# Editing a minibinder against a GrpB family protein

The surface this binder covers on a GrpB family protein from Marinilactibacillus is built from helices, neighbouring loops and a few strand residues. It mixes hydrophobic side chains with acidic and basic ones.

Target sequence: MILGMRKQEIQLAEYDPCWAEVFDQTKKEIVKETNLNQYQIEHIGSTAIKGIPAKPIIDILIGINSLRNGSEAVINQLKKADFLKLKVERPDEIVLARFTDDTYEVKTHFIHLVELNAKKWKELIFFRDYLNEHRSDRERYAQLKQQILREQTITIESYTDKKIDFIEDILNKQKNR

Starting binder, with 63 residues and three helices: MTYEDFVDALREVLRNPDIDEDVDRMRALLDVYREFMRRAGGDRELAERLDEKFAAVMALFGY

Predicted complex (target, then binder):
């Protein structure tokens, strides 16, 4: 019988303002090794939302003109910045990861490589910006995360279900505008 | 029903070109998890492996 996930199986950390500094440093490294412009590289995900707990992994959004006709060159350049393409296949996204060392056991960063200004780019940017601008919804998200981080009162199944519902609710605000 | 069947079912969701929204992909992954947990019944060892794998897949995608 299984009664929920242990705290150590969901690795959330309290908000750390240093996450933005880690992103900025990594963005500089990416720009140095690629032909990407500053506007193509964004800090996204929960570590880009001030004041909420998050998995301590920096999510980076990179937008290019075409995943079909340019991604291989960018992927090869990102390899020089120590990002490795993951074998996970997604129809609208290529995912790369950076690790602490060559054991590949601890991820520190994800790159989400998408088409610039396409649907996925817009949704990920909207989610970040909306929550940074709307305290009530941001606090609602933070409380969900605190339930798993501090209290261990919910299972990974229930947490995941509630997280899906929350994300869907926020993205629907974009569609209703 | 085996652990490898679970892993294959998760992989099929991840590779499905018809699932192009992150929330829909997360929901499909959760549905696979729920179905296999139900089938595992009281098999504690299998259920623990399913939990561990599900958590790892969700973490891999930043979910």
């Amino acid at each position: 019988m299984i009664l929920g996930m242990r705290k150590q199986e969901i690795q959330l950390a309290e908000y750390d303002p240093c996450w933005a500094e880690v992103f900025d440093q990594t963005k500089k490294e990416i720009v140095k090794e690629t032909n990407l412009n500053q506007y193509q590289i964004e800090h996204i995900g929960s570590t880009a939302i001030k004041g909420i707990p998050a998995k301590p992994i920096i999510d980076i959004l990179i937008g290019i003109n075409s995943l079909r006709n340019g991604s291989e060159a960018v992927i090869n350049q990102l390899k020089k910045a120590d990002f490795l393409k993951l074998k996970v296949e997604r129809p609208d996204e290529i995912v790369l990861a950076r690790f602490t060392d060559d054991t590949y056991e601890v991820k520190t960063h994800f790159i989400h490589l998408v088409e610039l200004n396409a649907k996925k780019w817009k949704e990920l940017i909207f989610f970040r910006d909306y929550l940074n601008e709307h305290r009530s919804d941001r606090e609602r998200y933070a409380q969900l995360k605190q339930q798993i981080l501090r209290e261990q009162t919910i299972t990974i199944e229930s947490y995941t279900d509630k997280k899906i519902d929350f994300i869907e609710d926020i993205l629907n605000k974009q569609k209703n505008r | 029903m085996t652990y490898e069947d679970f892993v294959d079912a998760l992989r099929e969701v991840l590779r499905n070109p018809d699932i192009d929204e992150d929330v829909d992909r997360m929901r499909a992954l959760l549905d696979v998890y729920r179905e296999f947990m139900r089938r595992a019944g009281g098999d504690r060892e299998l259920a623990e492996r399913l939990d561990e794998k599900f958590a790892a897949v969700m973490a891999l995608f930043g979910y």

Every structure and binding outcome here was computed, with no affinity measurements behind it. Each mutant was made from the best design so far and compared with it.

## 1. Y33K/A47V/A55W

With Y33K/A47V/A55W, predicted binding was reduced. Binder Y33 had rested against target E157, A55 had grazed target I156, and A47 had no steady partner. The mutant could not be placed reliably, so lost aromatic packing and crowding by tryptophan are only candidate explanations.

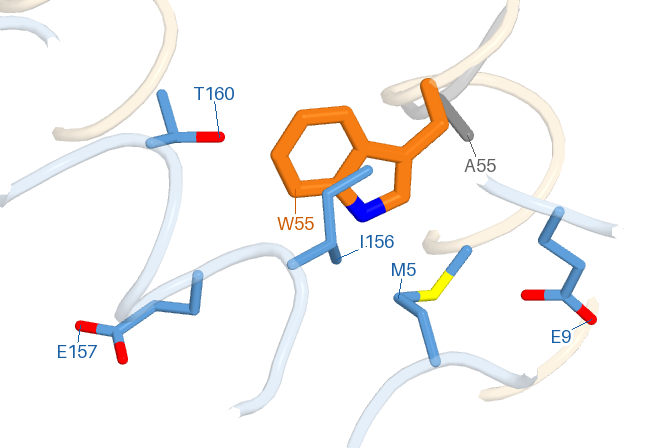
A55W overlaid on the earlier pose near target I156, E157 and T160, with the old side chain gray, the new one orange and target residues blue. In every panel, a dashed line is a polar contact in that particular model; the text counts only contacts that most of the models share.

## 2. E52V

E52V ranked worse, and its position on the target was uncertain. E52, in binder helix 3, had made no lasting target contact, so the interface offers no explanation. Branched valine may have suited the helix less well.

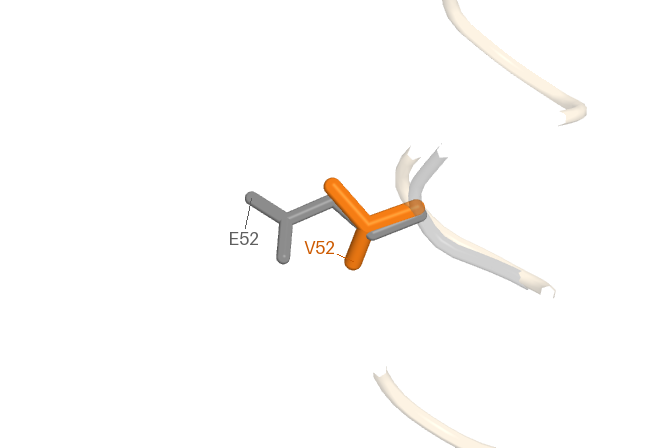
E52V overlaid on the earlier pose, with no target residue close enough to draw.

## 3. M37Q

M37Q made the modelled interaction much stronger and became the best design so far. Neither side chain at this helix 2 position held a steady target contact, suggesting an indirect effect.

Elsewhere, binder L14 settled against target V88, M58 met target T160, and L60 gained a backbone hydrogen bond to target R90. Binder R25 moved away from R90, plausibly easing repulsion between positive charges, while F61 lost touch with V88.

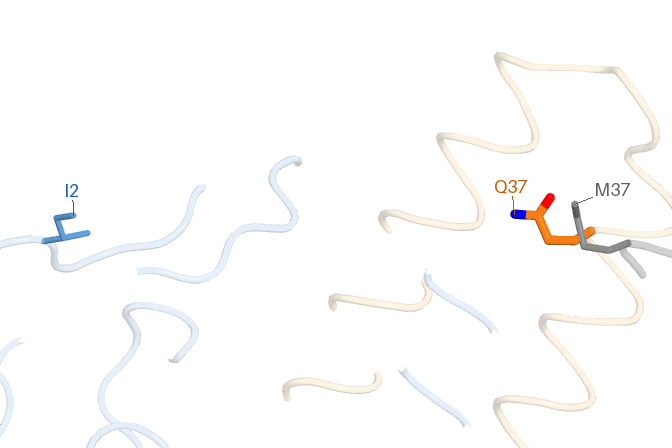
M37Q beside target I2.

## 4. E21Y/L60V/F61L

The predicted effect of E21Y/L60V/F61L was strongly negative, and no dependable pose emerged. Binder E21 had formed a salt bridge with target K119, despite lying near acidic E123. In helix 3, L60 had touched target V88 and F110, and F61 had leaned on R90. Removing the charge or shrinking either hydrophobic side chain could have been responsible.

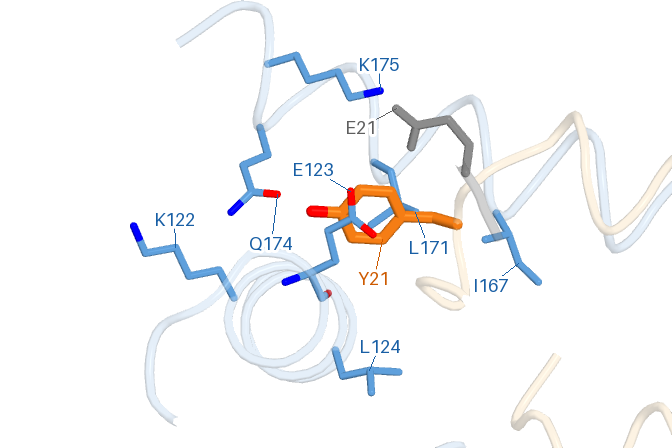
E21Y overlaid on the earlier pose near target K122, E123 and L171.

## 5. E52Q

E52Q left predicted binding essentially unchanged and was not kept. The glutamine only brushed target E9, and binder R25 picked up target P91. Position 52 apparently did not need its charge, so the earlier result probably reflected valine itself.

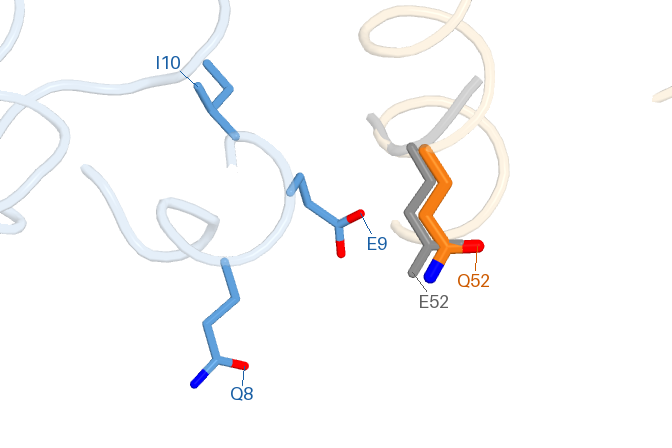
E52Q near target Q8, E9 and I10.

## 6. L30Y

L30Y was expected to be a much weaker binder. L30, in binder helix 2, had nestled among E157, T160, D161 and I164 on a target helix. The mutant had no trustworthy placement, but tyrosine was probably too bulky for this close fit.

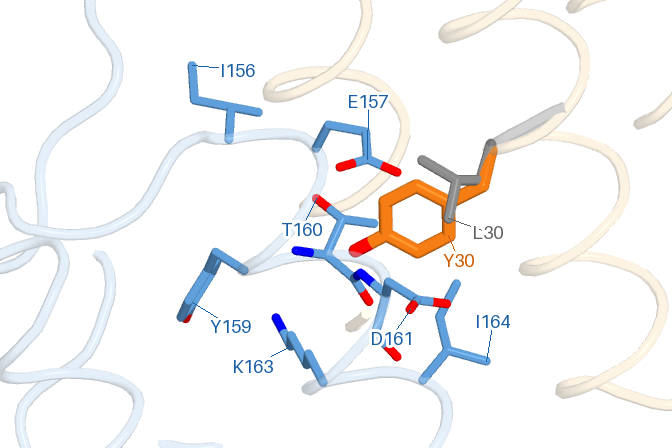
L30Y overlaid on the earlier pose among target E157, T160, D161 and I164.

## 7. R27Y

R27Y ranked far worse, leaving the pose unresolved. Binder R27 had lain along target I164 and formed salt bridges with D165 and E168. Arginine suits such a spot because its carbon chain can cover a hydrophobic neighbour while its tip reaches the acids. Tyrosine lacks that charge.

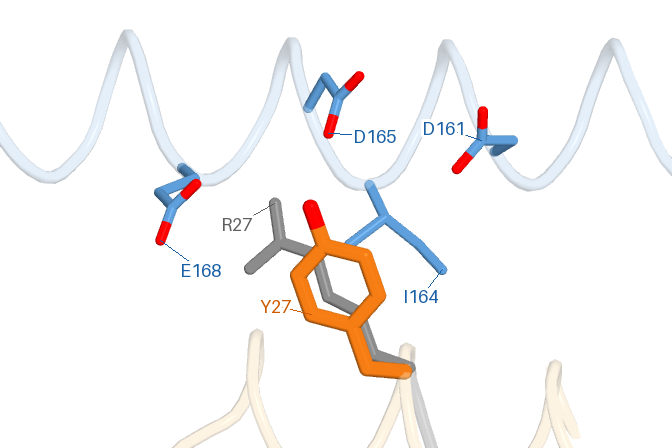
R27Y overlaid on the earlier pose near target I164, D165 and E168.

## 8. F54L

F54L ranked about the same and was set aside. In binder helix 3, phenylalanine had touched target I156 and T160, whereas leucine retained only T160. Binder R25 also moved away from the like charge of target K120. An aromatic ring seemed optional here.

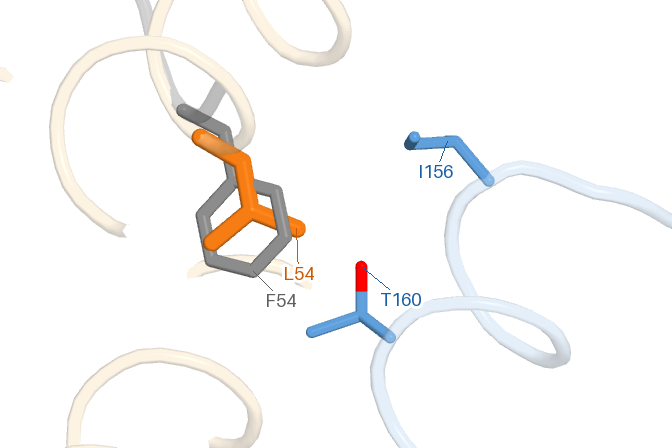
F54L beside target I156 and T160.

## 9. R34L/L60F/Y63H

R34L/L60F/Y63H sharply reduced predicted binding. Binder R34 had formed salt bridges with target E157 and D161, and L60 had fitted against V88 and F110. The terminal Y63 had lain against target L124, F127, I167 and L171, with backbone hydrogen bonds to S46 and Y141. With no credible pose, the lost charge, added bulk and more polar terminal ring all remained suspects.

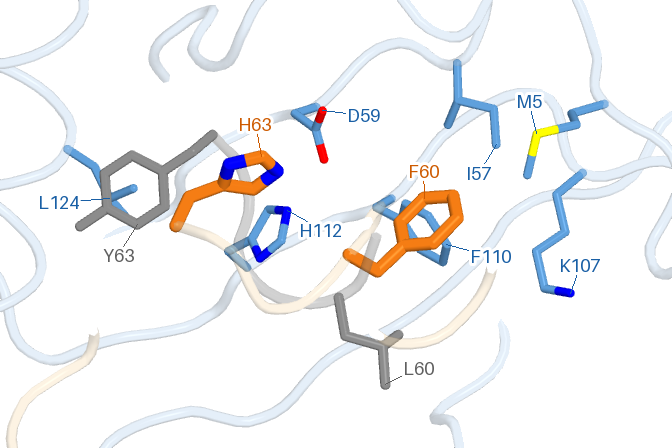
Y63H and L60F overlaid on the earlier pose near target F110, H112 and L124.

## 10. R27M

With R27M, the modelled interaction got much weaker, and the binder could not be positioned with certainty. Methionine is long and flexible enough to cover target I164 in principle, but cannot form salt bridges with D165 and E168. Together with R27Y, this suggested that the positive charge mattered.

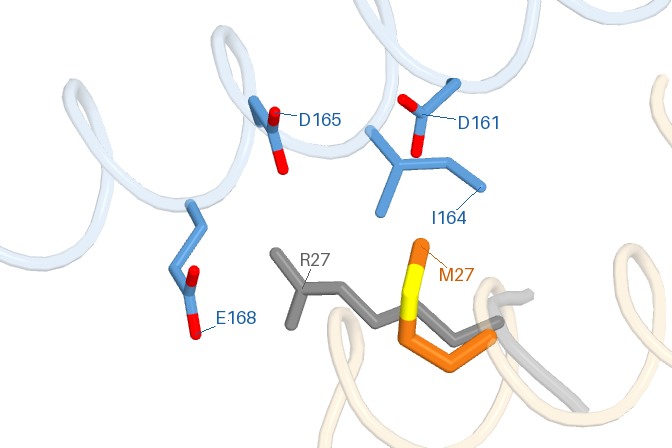
R27M overlaid on the earlier pose near target I164, D165 and E168.

## 11. L30R/Y33S/Y63D

L30R/Y33S/Y63D had a large negative predicted effect. Binder R30 formed a salt bridge with target D161 but gave up leucine's contacts with E157, T160 and I164. S33 no longer reached target E157, and binder R27 lost its bridge to D165.

Binder D63 left the hydrophobic patch, gaining a salt bridge with target K145 and hydrogen bonds to Y159 and the K55 backbone. The new polar contacts apparently could not make up for the lost packing, though no edit was isolated.

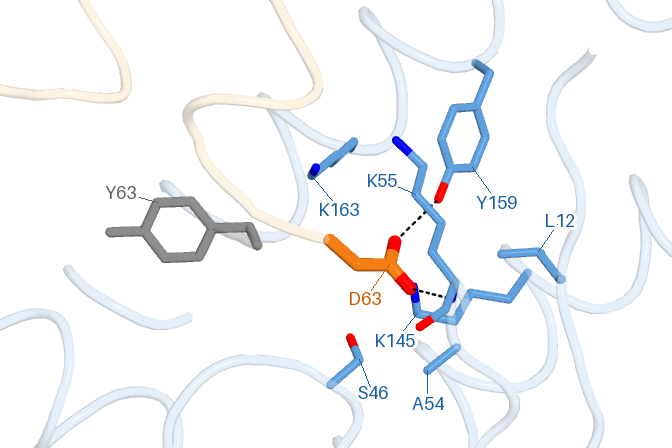
Y63D near target S46, K55, K145 and Y159, with the old binder overlaid on the new pose.

## 12. R15H/D20E/V23Q

R15H/D20E/V23Q ranked far worse and gave no reliable pose. Binder R15 had touched target E89 and shared a backbone hydrogen bond with it, while D20 had skimmed target K119. V23 had sat against target I164, I167 and E168. Polar glutamine beside those isoleucines is a plausible cause, though the other edits may have contributed.

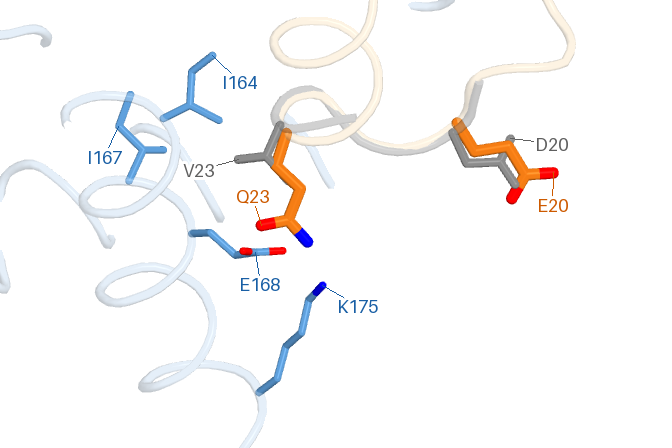
V23Q and D20E overlaid on the earlier pose near target I164, I167 and E168.

## 13. R15A

Predicted binding was about unchanged by R15A, which was not carried forward. Alanine, in binder helix 1, preserved both the packing against target E89 and the backbone hydrogen bond, which needs no particular side chain. Binder D22 also gained a salt bridge with target R90. The long arginine appeared dispensable.

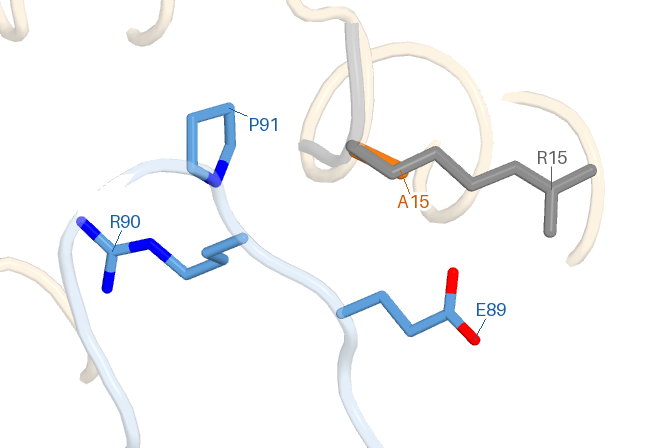
R15A beside target E89, R90 and P91.

## 14. D22T/R34K/G62L

The D22T/R34K/G62L mutant was expected to be a far weaker binder. Binder T22 hydrogen-bonded to target E123, replacing aspartate's unfavorable approach to that acid and its salt bridge with K120. K34 still touched target E157 but lost the salt bridges to E157 and D161.

In the binder's terminal loop, L62 pressed against target I44, D59, H112 and L124, which glycine had only grazed. Meanwhile, binder L14, M58 and Y63 lost contact with target V88, T160 and L171, respectively. The leucine may have nudged the binder out of place, or the missing salt bridges may have mattered more.

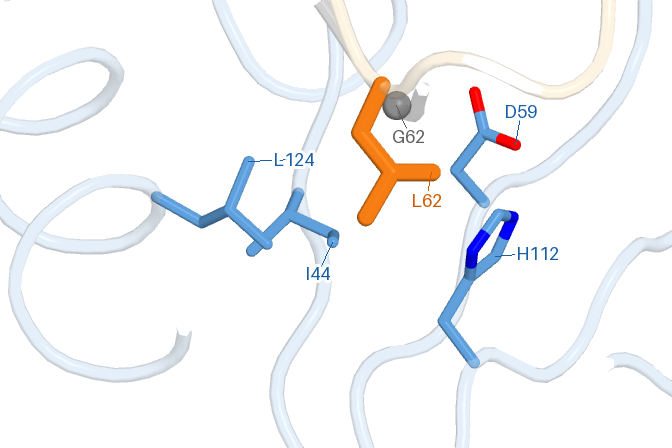
G62L among target I44, D59, H112 and L124.

## 15. D51M

D51M had a roughly neutral predicted effect and was not adopted. Both side chains, in binder helix 3, lay against target I156, and binder D22 gained some packing with target K120. A more hydrophobic partner for I156 brought no evident benefit.

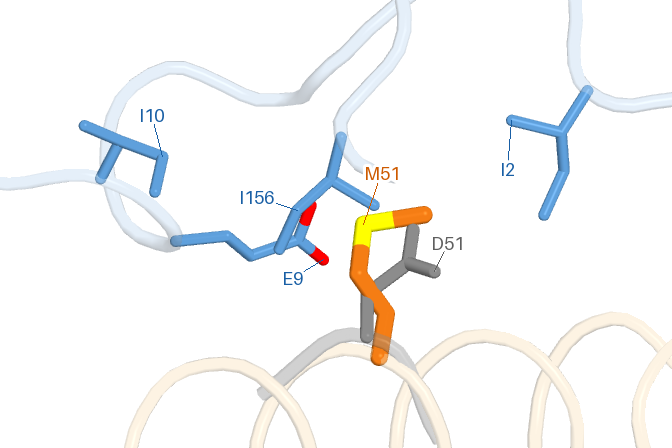
D51M near target I2, E9, I10 and I156.

## 16. F61S

F61S greatly weakened the modelled interaction and left the binder's placement in doubt. Binder F61 had rested on target R90, and an aromatic ring is a good partner for arginine's carbon chain and flat, charged tip. Serine offers little such surface, which probably explains the loss.

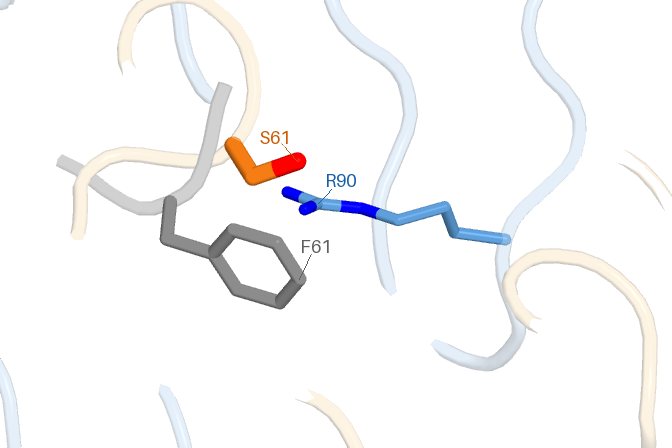
F61S overlaid on the earlier pose beside target R90.

## 17. E12D/D22V/A59D

E12D/D22V/A59D improved predicted binding and became the best design so far. Position 12 had no steady target contact before or after. Binder V22 only skimmed target E123 and L171, giving up the K120 salt bridge but removing an acid near E123. In helix 3, alanine had grazed target K55 and F110, whereas the binder's new D59 lay against K55 and formed a salt bridge with it.

Binder R25 also moved away from target K120 and met P91, while Y63 traded its backbone hydrogen bond to target Y141 for one to K163. Better charge matching is a reasonable inference, but the credit cannot go to any single edit.

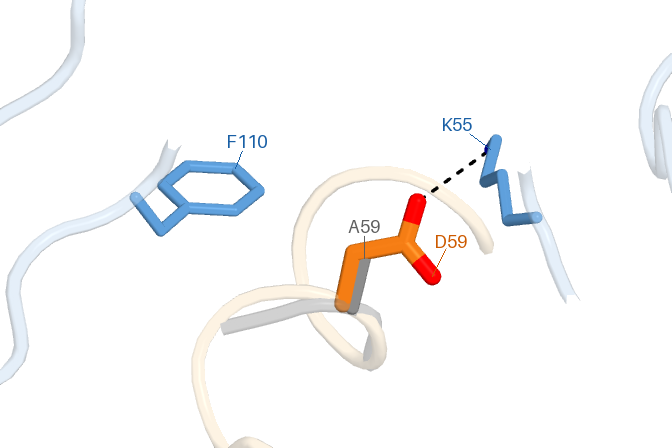
A59D beside target K55 and F110.

## What this target wants

The best design overall carried E12D/D22V/M37Q/A59D. It ranked far better than the start, with a confidently predicted interface.

Final sequence: MTYEDFVDALRDVLRNPDIDEVVDRMRALLDVYREFQRRAGGDRELAERLDEKFAAVMDLFGY

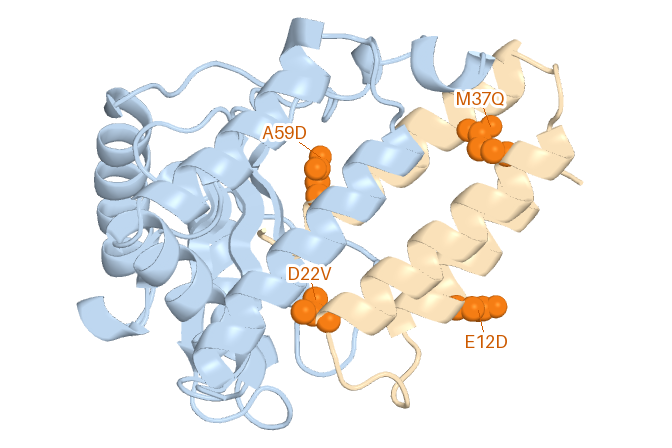
The final complex, with the target pale blue, the binder pale orange and side chains that differ from the start as orange spheres.

The predictions favor a binder helix 2 that matches the target helix around I164. Single edits pointed to a compact leucine at binder position 30 and an arginine at 27, reaching target D165 and E168. V23 and M26 supplied hydrophobic cover, and R34 paired with target E157 and D161, although these were never tested alone.

Toward the binder's end, the predictions favor phenylalanine at 61 against target R90. Evidence from combined edits also supports leucine at 60, glycine at 62, tyrosine at 63 against target L124, F127 and I167, and an acid at 59 facing target K55. Glutamine at 37 was favored without a direct contact to explain it, while positions 15, 51 and 54 tolerated the replacements tried.

The changes to avoid, on these predictions, are removing the charge at 27, putting a bulky ring at 30, stripping the ring from 61 and placing valine at 52. Trading hydrophobic packing for extra polar contacts also looks unpromising.